Substitutions in a nanobody against a Mucilaginibacter VOC domain protein

One tyrosine on the target, a VOC domain-containing protein from Mucilaginibacter, touches all three binding loops (CDRs) of the starting nanobody. All structures and binding effects described here are computed, not measured.

Target sequence: MKIKHVTVFVSDMEEAVGFFTEKLGFSTPETIPIDKYNEVPIRINNADQYLNLVMDENKDGFKSRIILSTDDCLKDYHQLKTQGIDFKGQPQYLSSGLYAEFCDNYGNEYVLLEERDYTEV

Starting nanobody: QVQLQESGGGSVQAGGSLTLSCAASGYTSGFKIMGWFRQAPGKENEGVAAILTVASIKTYADSVKGRFTISRDNAKDTVYLRMNSLKPEDTAIYYCASIRRYSSSFEDFDYWGQGTQVTVSS

A model of the two together, with the target as the first chain:
């Protein structure tokens, strides 16, 4: 078994695609399978896994919490903040590493996580 | 009131090309998906190609991939289906359709044209 995608419910598809592509720098594919008209895949860099945006017109879909691994949380935090991402707070150190959190307009949560490398300490 | 008008159908020999056009008129703002569907004699209606207005994302039936190309002219509210390397199996009535919401089913499309006949002879 392997993860194919993570579902992210959104209530405005054009706004959501803009958030992921323009602010987060992710991408959409040029084509999608037929009969997938209510879903838009969002590819994160060259990863095989993707976020699958699903239209949630009735606003009864679940809220997702997605951990985005990064090599440099402070750099990404400042870049995304410049793009207009409203972080919940400044980056914080935890036992698992340095992290910062933000939300989209649909109640989904995102965490930038720079994991600690205990093999060098 | 929304109207969809197909044009460009006709008869061609196998291996030939046709381009279908679908002009939308009336209250056309807010279309989320525009697409082409076809119905061959004695068969059910099937999706051929569609374009999502968000990011102009396209979709194709497996039977037409690499041969058909969908495109849209946003300024004219017109969608095109360029059909190359036509086969007798492509013979059908082709319908343009549109919808103002995202849907996973072609039965949910709200606006339909009258259809245009495409006949491909061997």
């Amino acid at each position: 078994m392997k993860i194919k995608h993570v579902t992210v419910f959104v209530s405005d598809m054009e706004e959501a695609v803009g958030f992921f592509t323009e602010k987060l720098g992710f991408s959409t594919p040029e084509t999608i399978p037929i009969d997938k008209y209510n879903e838009v895949p969002i590819r994160i860099n060259n990863a095989d896994q993707y976020l699958n945006l699903v239209m949630d017109e009735n606003k009864d879909g679940f809220k997702s919490r997605i951990i985005l691994s990064t090599d440099d949380c402070l750099k990404d935090y400042h870049q995304l903040k410049t793009q207009g991402i409203d972080f919940k707070g400044q980056p914080q150190y935890l036992s698992s590493g340095l992290y910062a959190e933000f939300c989209d307009n649909y109640g989904n949560e995102y965490v930038l996580l720079e994991e600690r490398d205990y093999t060098e300490v | 009131q929304v109207q969809l008008q197909e044009s460009g159908g006709g008869s061609v020999q196998a291996g030939g090309s046709l381009t279908l056009s679908c002009a939308a008129s009336g209250y056309t703002s807010g279309f989320k998906i525009m697409g082409w569907f076809r119905q061959a004699p004695g068969k059910e209606n099937e999706g051929v190609a569609a374009i999502l207005t968000v990011a102009s994302i396209k979709t194709y039936a497996d039977s037409v991939k690499g041969r058909f190309t969908i495109s849209r002219d946003n300024a004219k509210d017109t969608v095109y289906l360029r059909m190359n390397s036509l086969k007798p199996e492509d013979t059908a009535i082709y319908y343009c359709a549109s919808i103002r919401r995202y849907s996973s089913s072609f039965e949910d499309f709200d606006y339909w044209g009258q259809g245009t006949q495409v006949t491909v002879s061997s």

Numbering is sequential along each chain and follows no antibody scheme. Each mutant alters the nanobody and is compared with the reference, the best design so far.

Mutant 1. Q: What happens with arginine in place of Ile57, in CDR2? A: The mutant underperforms in silico by a wide margin. Ile57 rests against the target's Thr28, Thr31, Ile32 and Val40, whereas the mutant has no reliable binding pose. A long, charged side chain probably suits this largely nonpolar patch poorly.

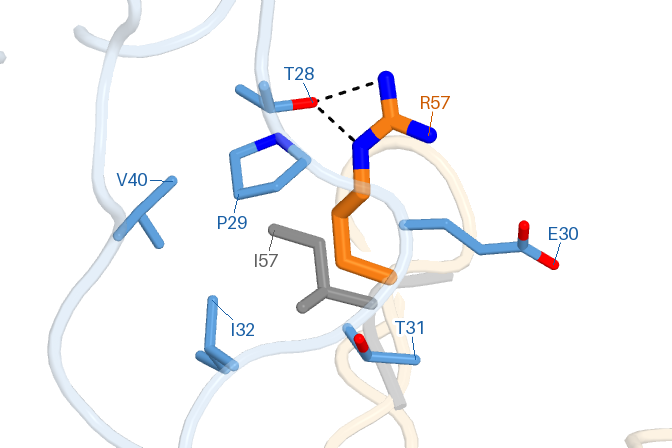
Arginine in place of Ile57 near target Thr28, Thr31, Ile32 and Val40, with the old side chain gray, the new one orange and target residues blue. The close-ups each come from a single predicted structure, whose polar contacts are dashed; the text follows the consensus of the predictions, so the two can differ.

Mutant 2. Q: How does the nanobody fare with valine in place of Ala50 and lysine in place of Leu52 (CDR2), plus isoleucine in place of Arg101 (CDR3)? A: It underperforms badly in silico. Ala50 and Leu52 originally meet target Tyr37 and Ile32, respectively, while Arg101 only grazes Glu57. No trustworthy complex emerges. Charge beside Ile32 may be costly, but the three substitutions cannot be separated.

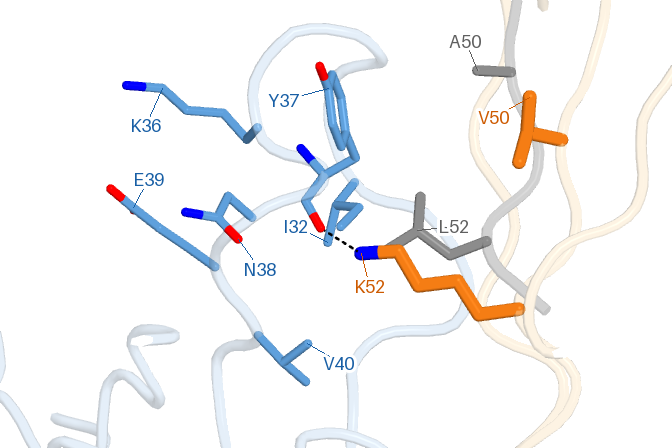
Lysine in place of Leu52 and valine in place of Ala50, near target Ile32 and Tyr37.

Mutant 3. Q: What follows from phenylalanine in place of Ile57, asparagine in place of Lys58 and isoleucine in place of Ser103? A: This combination heavily underperforms in silico. In the reference, Ile57 covers its nonpolar patch, Lys58 forms backbone hydrogen bonds with target Glu30 and Ile32, and Ser103 brushes Tyr37 and Asn38. The mutant cannot be placed confidently. The aromatic ring may be too bulky, though it is not tested alone.

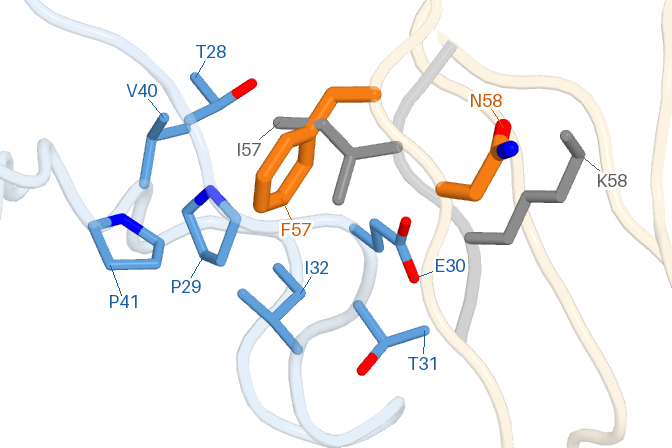
Phenylalanine in place of Ile57 and asparagine in place of Lys58, beside target Thr28 through Ile32.

Mutant 4. Q: What is the effect of isoleucine in place of Val54, in CDR2? A: It underperforms in silico. Both side chains touch the target's helical Glu14 and Val17, but the nanobody's Tyr102 loses contact with target Asn38. The extra carbon finds no new partner and may disturb the fit.

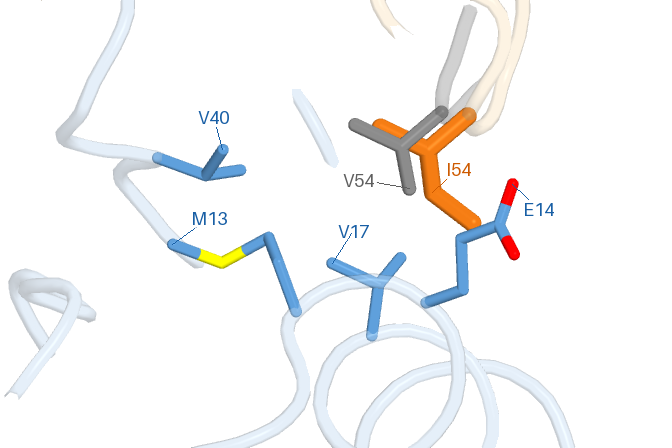
Isoleucine in place of Val54, near target Met13, Glu14, Val17 and Val40.

Mutant 5. Q: And valine in place of Ile33, in CDR1? A: This mutant outperforms in silico and becomes the reference. Valine still touches target Tyr37. The nanobody's Ser103 gains a backbone hydrogen bond to Tyr37, Phe106 reaches target Asp35, and Thr59 trades hydrogen bonds to the target's Ile32–Ile34 backbone for packing against Pro33. The smaller side chain may let CDR3 settle closer.

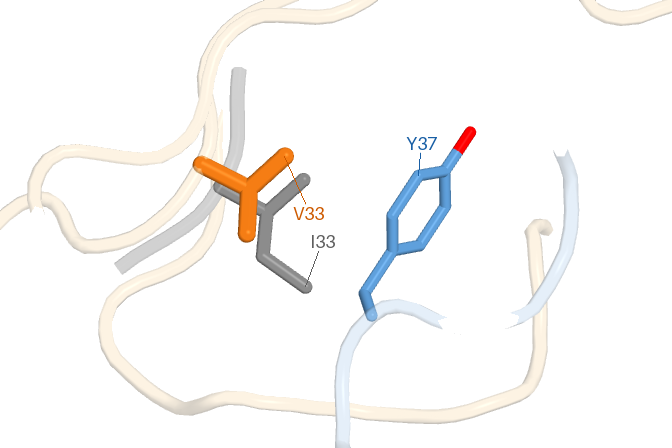
Valine in place of Ile33, beside target Tyr37.

Mutant 6. Q: What does glycine in place of Val54 do? A: In silico, it underperforms severely. Val54 now contacts target Met13 as well as Glu14 and Val17, and the glycine mutant yields no dependable pose. Removing the side chain presumably empties this spot and loosens CDR2.

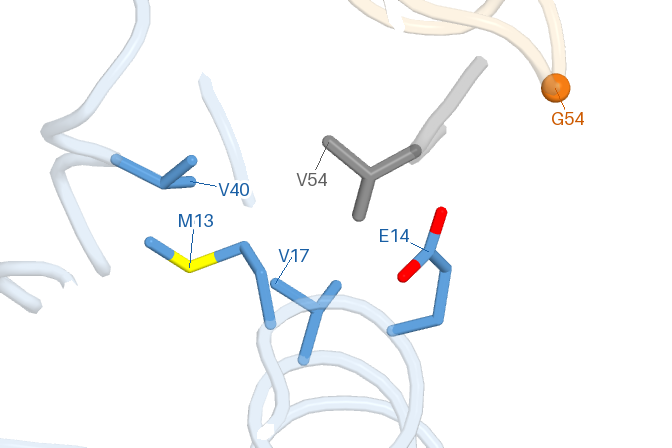
Glycine in place of Val54, overlaid on the earlier pose near target Met13, Glu14 and Val17.

Mutant 7. Q: How about leucine in place of Val54? A: Leucine underperforms in silico by a large margin. Valine's contacts with target Met13, Glu14 and Val17 give way to an uncertain pose. With isoleucine and glycine also losing, the spot appears to select for size and shape, beyond hydrophobicity.

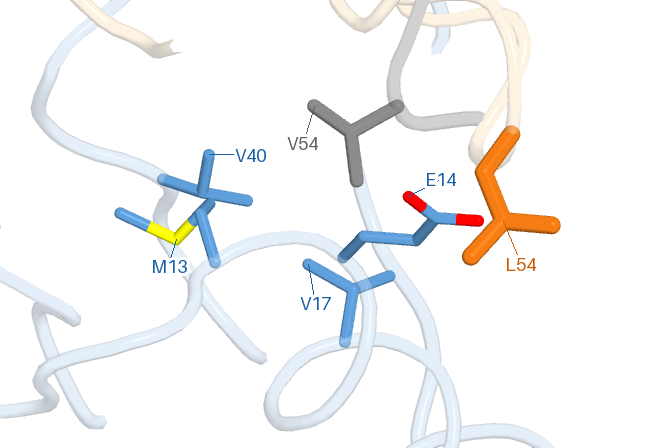
Leucine in place of Val54, near target Met13, Glu14, Val17 and Val40.

Mutant 8. Q: Where does isoleucine in place of Leu52 leave the design? A: It underperforms the reference in silico. Leucine here only skims target Ile32 and Tyr37, and isoleucine adds faint contact with Lys36 and Glu39. Meanwhile, the nanobody's Ile57 loses target Val40, and its Tyr102 stops packing against Glu14. Branching nearer the backbone may displace these better-placed side chains.

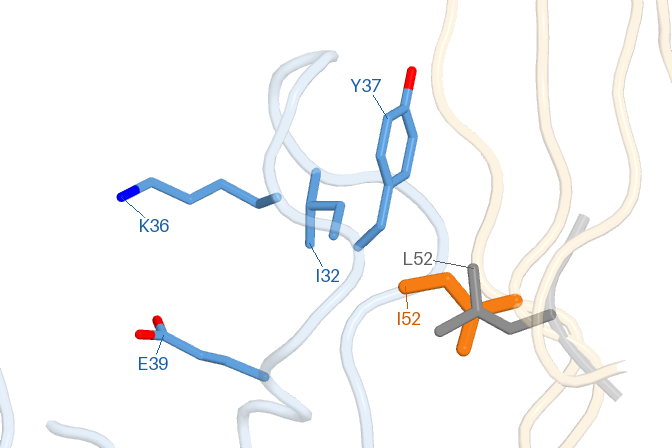
Isoleucine in place of Leu52, near target Ile32, Lys36, Tyr37 and Glu39.

Mutant 9. Q: What comes of threonine in place of Val54, lysine in place of Ile57 and leucine in place of Thr59? A: The trio underperforms sharply in silico. It alters the contacts at positions 54 and 57, plus Thr59's packing along target Ile32, Pro33, Ile34 and Tyr37, and no convincing pose results. Lysine may repeat arginine's mismatch at 57, but any of the three could contribute.

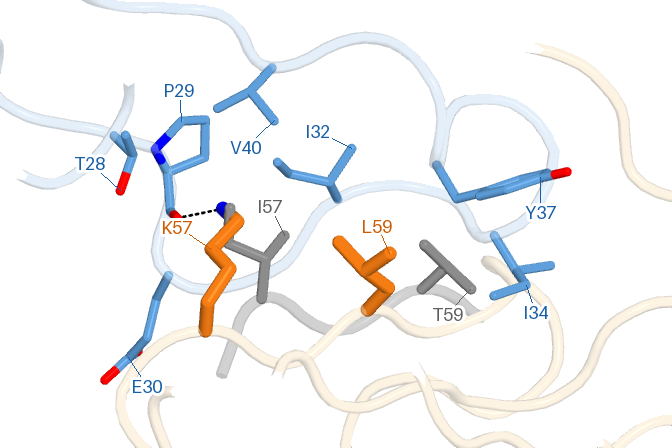
Lysine in place of Ile57 and leucine in place of Thr59, near target Thr28, Ile32, Ile34 and Tyr37.

Mutant 10. Q: How do isoleucine in place of Ala55, isoleucine in place of Ser103 and glutamine in place of Phe106 fare together? A: They underperform in silico. Position 55 goes from grazing target Thr28 to contacting Met13 and Val17, which the nanobody's Val54 loses. Ile103 keeps the backbone bond to target Tyr37, packs against it and adds a bond to Asn38. Gln106 gives up phenylalanine's contacts with target Ile34, Asp35 and Tyr37. The losses apparently outweigh the gains.

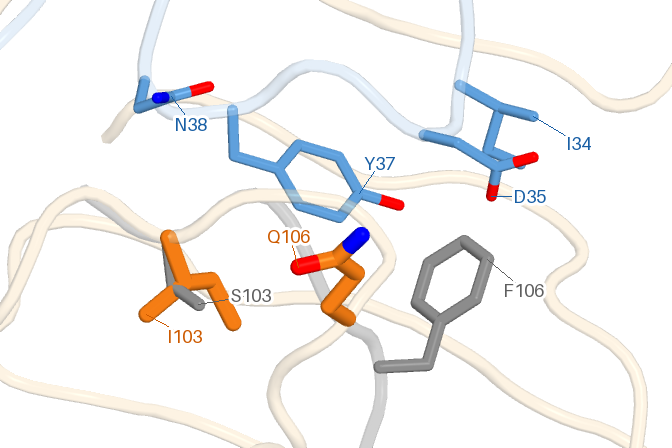
Isoleucine in place of Ser103 and glutamine in place of Phe106, near target Ile34, Asp35, Tyr37 and Asn38.

Mutant 11. Q: What if CDR3 has arginine in place of Tyr102, arginine in place of Ser103 and tyrosine in place of Ser104? A: The mutant greatly underperforms in silico. Tyr102 normally lies against target Met13 and hydrogen-bonds to Glu14, Ser103 bonds to Tyr37's backbone, and Ser104 brushes Asp35 and Asn38. The new pose is unreliable, perhaps from losing the ring at 102 or crowding the loop.

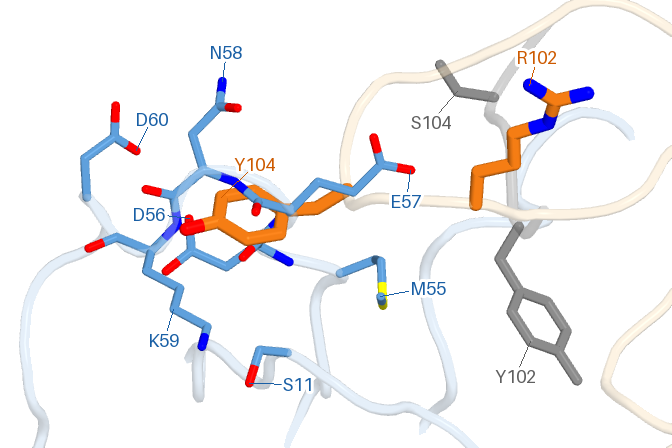
Arginine in place of Tyr102 and tyrosine in place of Ser104, overlaid on the earlier pose near target Ser11 and Met55 through Asp60.

Mutant 12. Q: What results from proline in place of Thr53, glycine in place of Ala55 and threonine in place of Lys58? A: This set underperforms in silico, and by a lot. Thr53 and Ala55 only lightly touch target Glu14 and Thr28, while Lys58 pairs with the target backbone. No credible pose remains. Proline and glycine could reshape CDR2, or losing lysine could suffice.

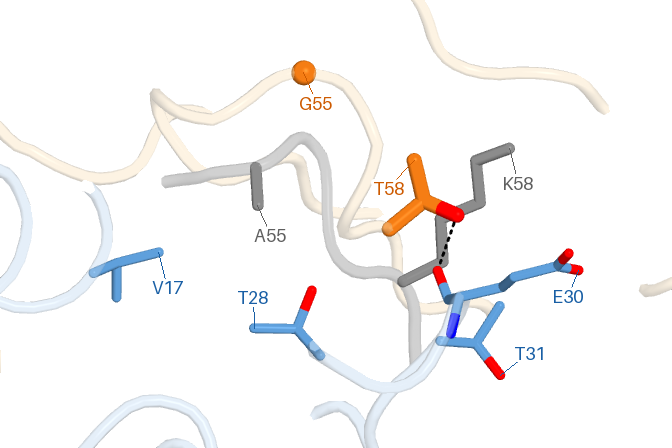
Threonine in place of Lys58 and glycine in place of Ala55, near target Val17, Thr28, Glu30 and Thr31.

Mutant 13. Q: What about serine in place of Lys58 alone? A: It underperforms drastically in silico. The backbone bonds to target Glu30 and Ile32 persist, and the nanobody's Thr59 regains bonds to Ile32 and Ile34. Packing on target Met13, Pro33 and Glu14 is lost by Val54, Thr59 and Tyr102, respectively. These changes hardly explain so large a drop; lysine's charge may complement the acidic Glu30.

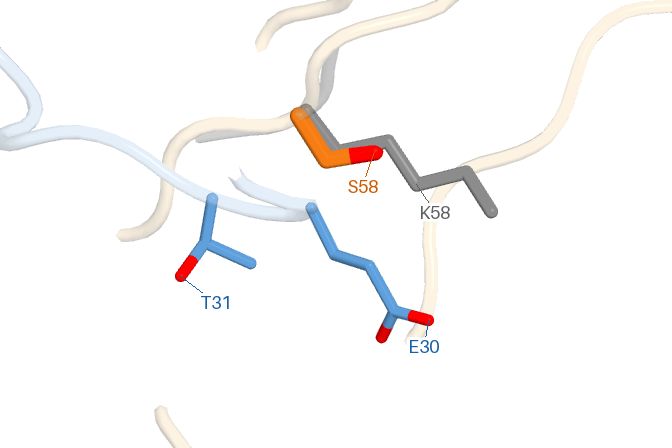
Serine in place of Lys58, beside target Glu30 and Thr31.

Mutant 14. Q: What is the outcome of lysine in place of Arg101, leucine in place of Ser104 and tyrosine in place of Phe106? A: In silico, the mutant underperforms. Position 101 stays marginal, while Leu104 gains packing on target Val40 and a backbone bond to Tyr37. Tyr106 keeps none of phenylalanine's steady contacts. The nanobody's Thr59 recovers backbone bonds but loses target Pro33, and both it and Ala50 leave Tyr37. As in mutant 10, losing Phe106 is a plausible, unisolated cause.

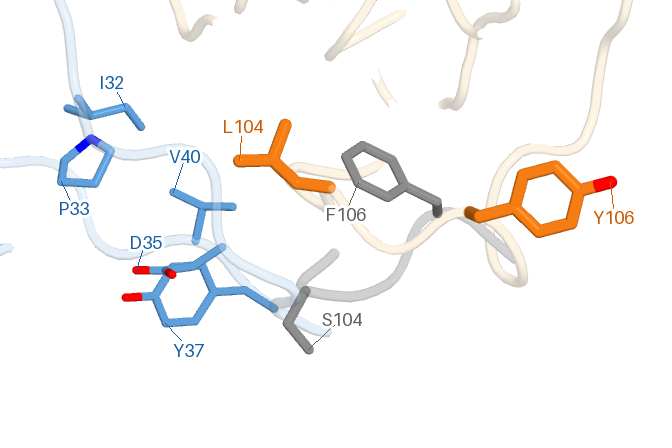
Leucine in place of Ser104 and tyrosine in place of Phe106, with the old nanobody overlaid on the new pose near target Ile32, Asp35, Tyr37 and Val40.

Mutant 15. Q: What happens with serine in place of Gly30, alanine in place of Val33 and leucine in place of Ser104? A: The mutant outperforms in silico and becomes the reference. Position 30 remains without steady contact, Ala33 lets go of target Tyr37, and Leu104 packs against Ile32, unlike the barely engaged serine. The pose shifts: the nanobody's Val54 gains target Val40, and Ile57 exchanges Thr31 for Pro29 and Pro41. Its Ala50 leaves Tyr37, and its Lys32 loses a salt bridge to target Glu14. New nonpolar packing may compensate, though no single substitution can take the credit.

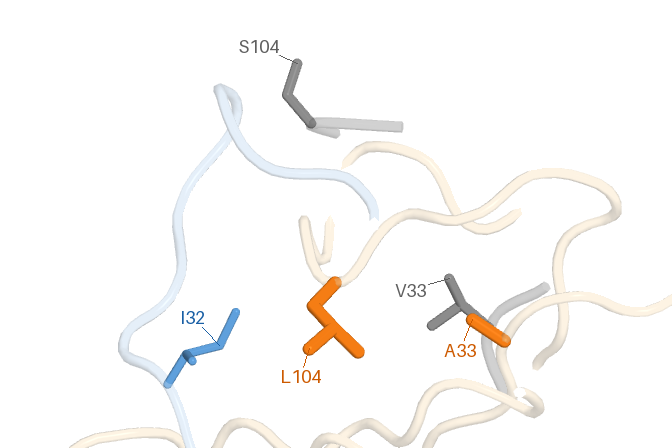
Leucine in place of Ser104 and alanine in place of Val33, with the old nanobody overlaid on the new pose near target Ile32.

Mutant 15 is the best design overall, differing from the start by Ser30, Ala33 and Leu104. It outperforms the start in silico, with a moderately confident predicted interface.

Final nanobody: QVQLQESGGGSVQAGGSLTLSCAASGYTSSFKAMGWFRQAPGKENEGVAAILTVASIKTYADSVKGRFTISRDNAKDTVYLRMNSLKPEDTAIYYCASIRRYSLSFEDFDYWGQGTQVTVSS

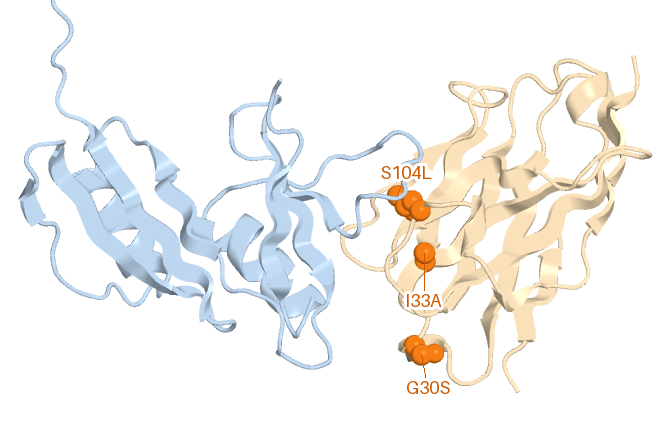
The final complex, with the target pale blue, the nanobody pale orange and side chains that differ from the start as orange spheres.

What does this target want from a binder? The predictions favor a CDR2 with compact valine at 54, against target Met13, Glu14, Val17 and Val40, and branched, nonpolar isoleucine at 57, against Thr28, Pro29, Ile32 and Pro41. Lysine at 58 and threonine at 59 hydrogen-bond to the target's loop backbone, and lysine's side chain seems to matter too.

In CDR3, the favored design sets Tyr102 against target Met13, Glu39 and Val40, Leu104 against Ile32, and Phe106 against Ile34, while Glu107 forms a salt bridge with Lys36. Position 33 appears to prefer a small side chain, and target Tyr37 drops out of the final contacts.

The predictions argue against resizing Val54, placing positive charge at 57, shortening Lys58 or putting isoleucine at 52. More tentatively, they discourage replacing Tyr102 or Phe106, which change only alongside other substitutions.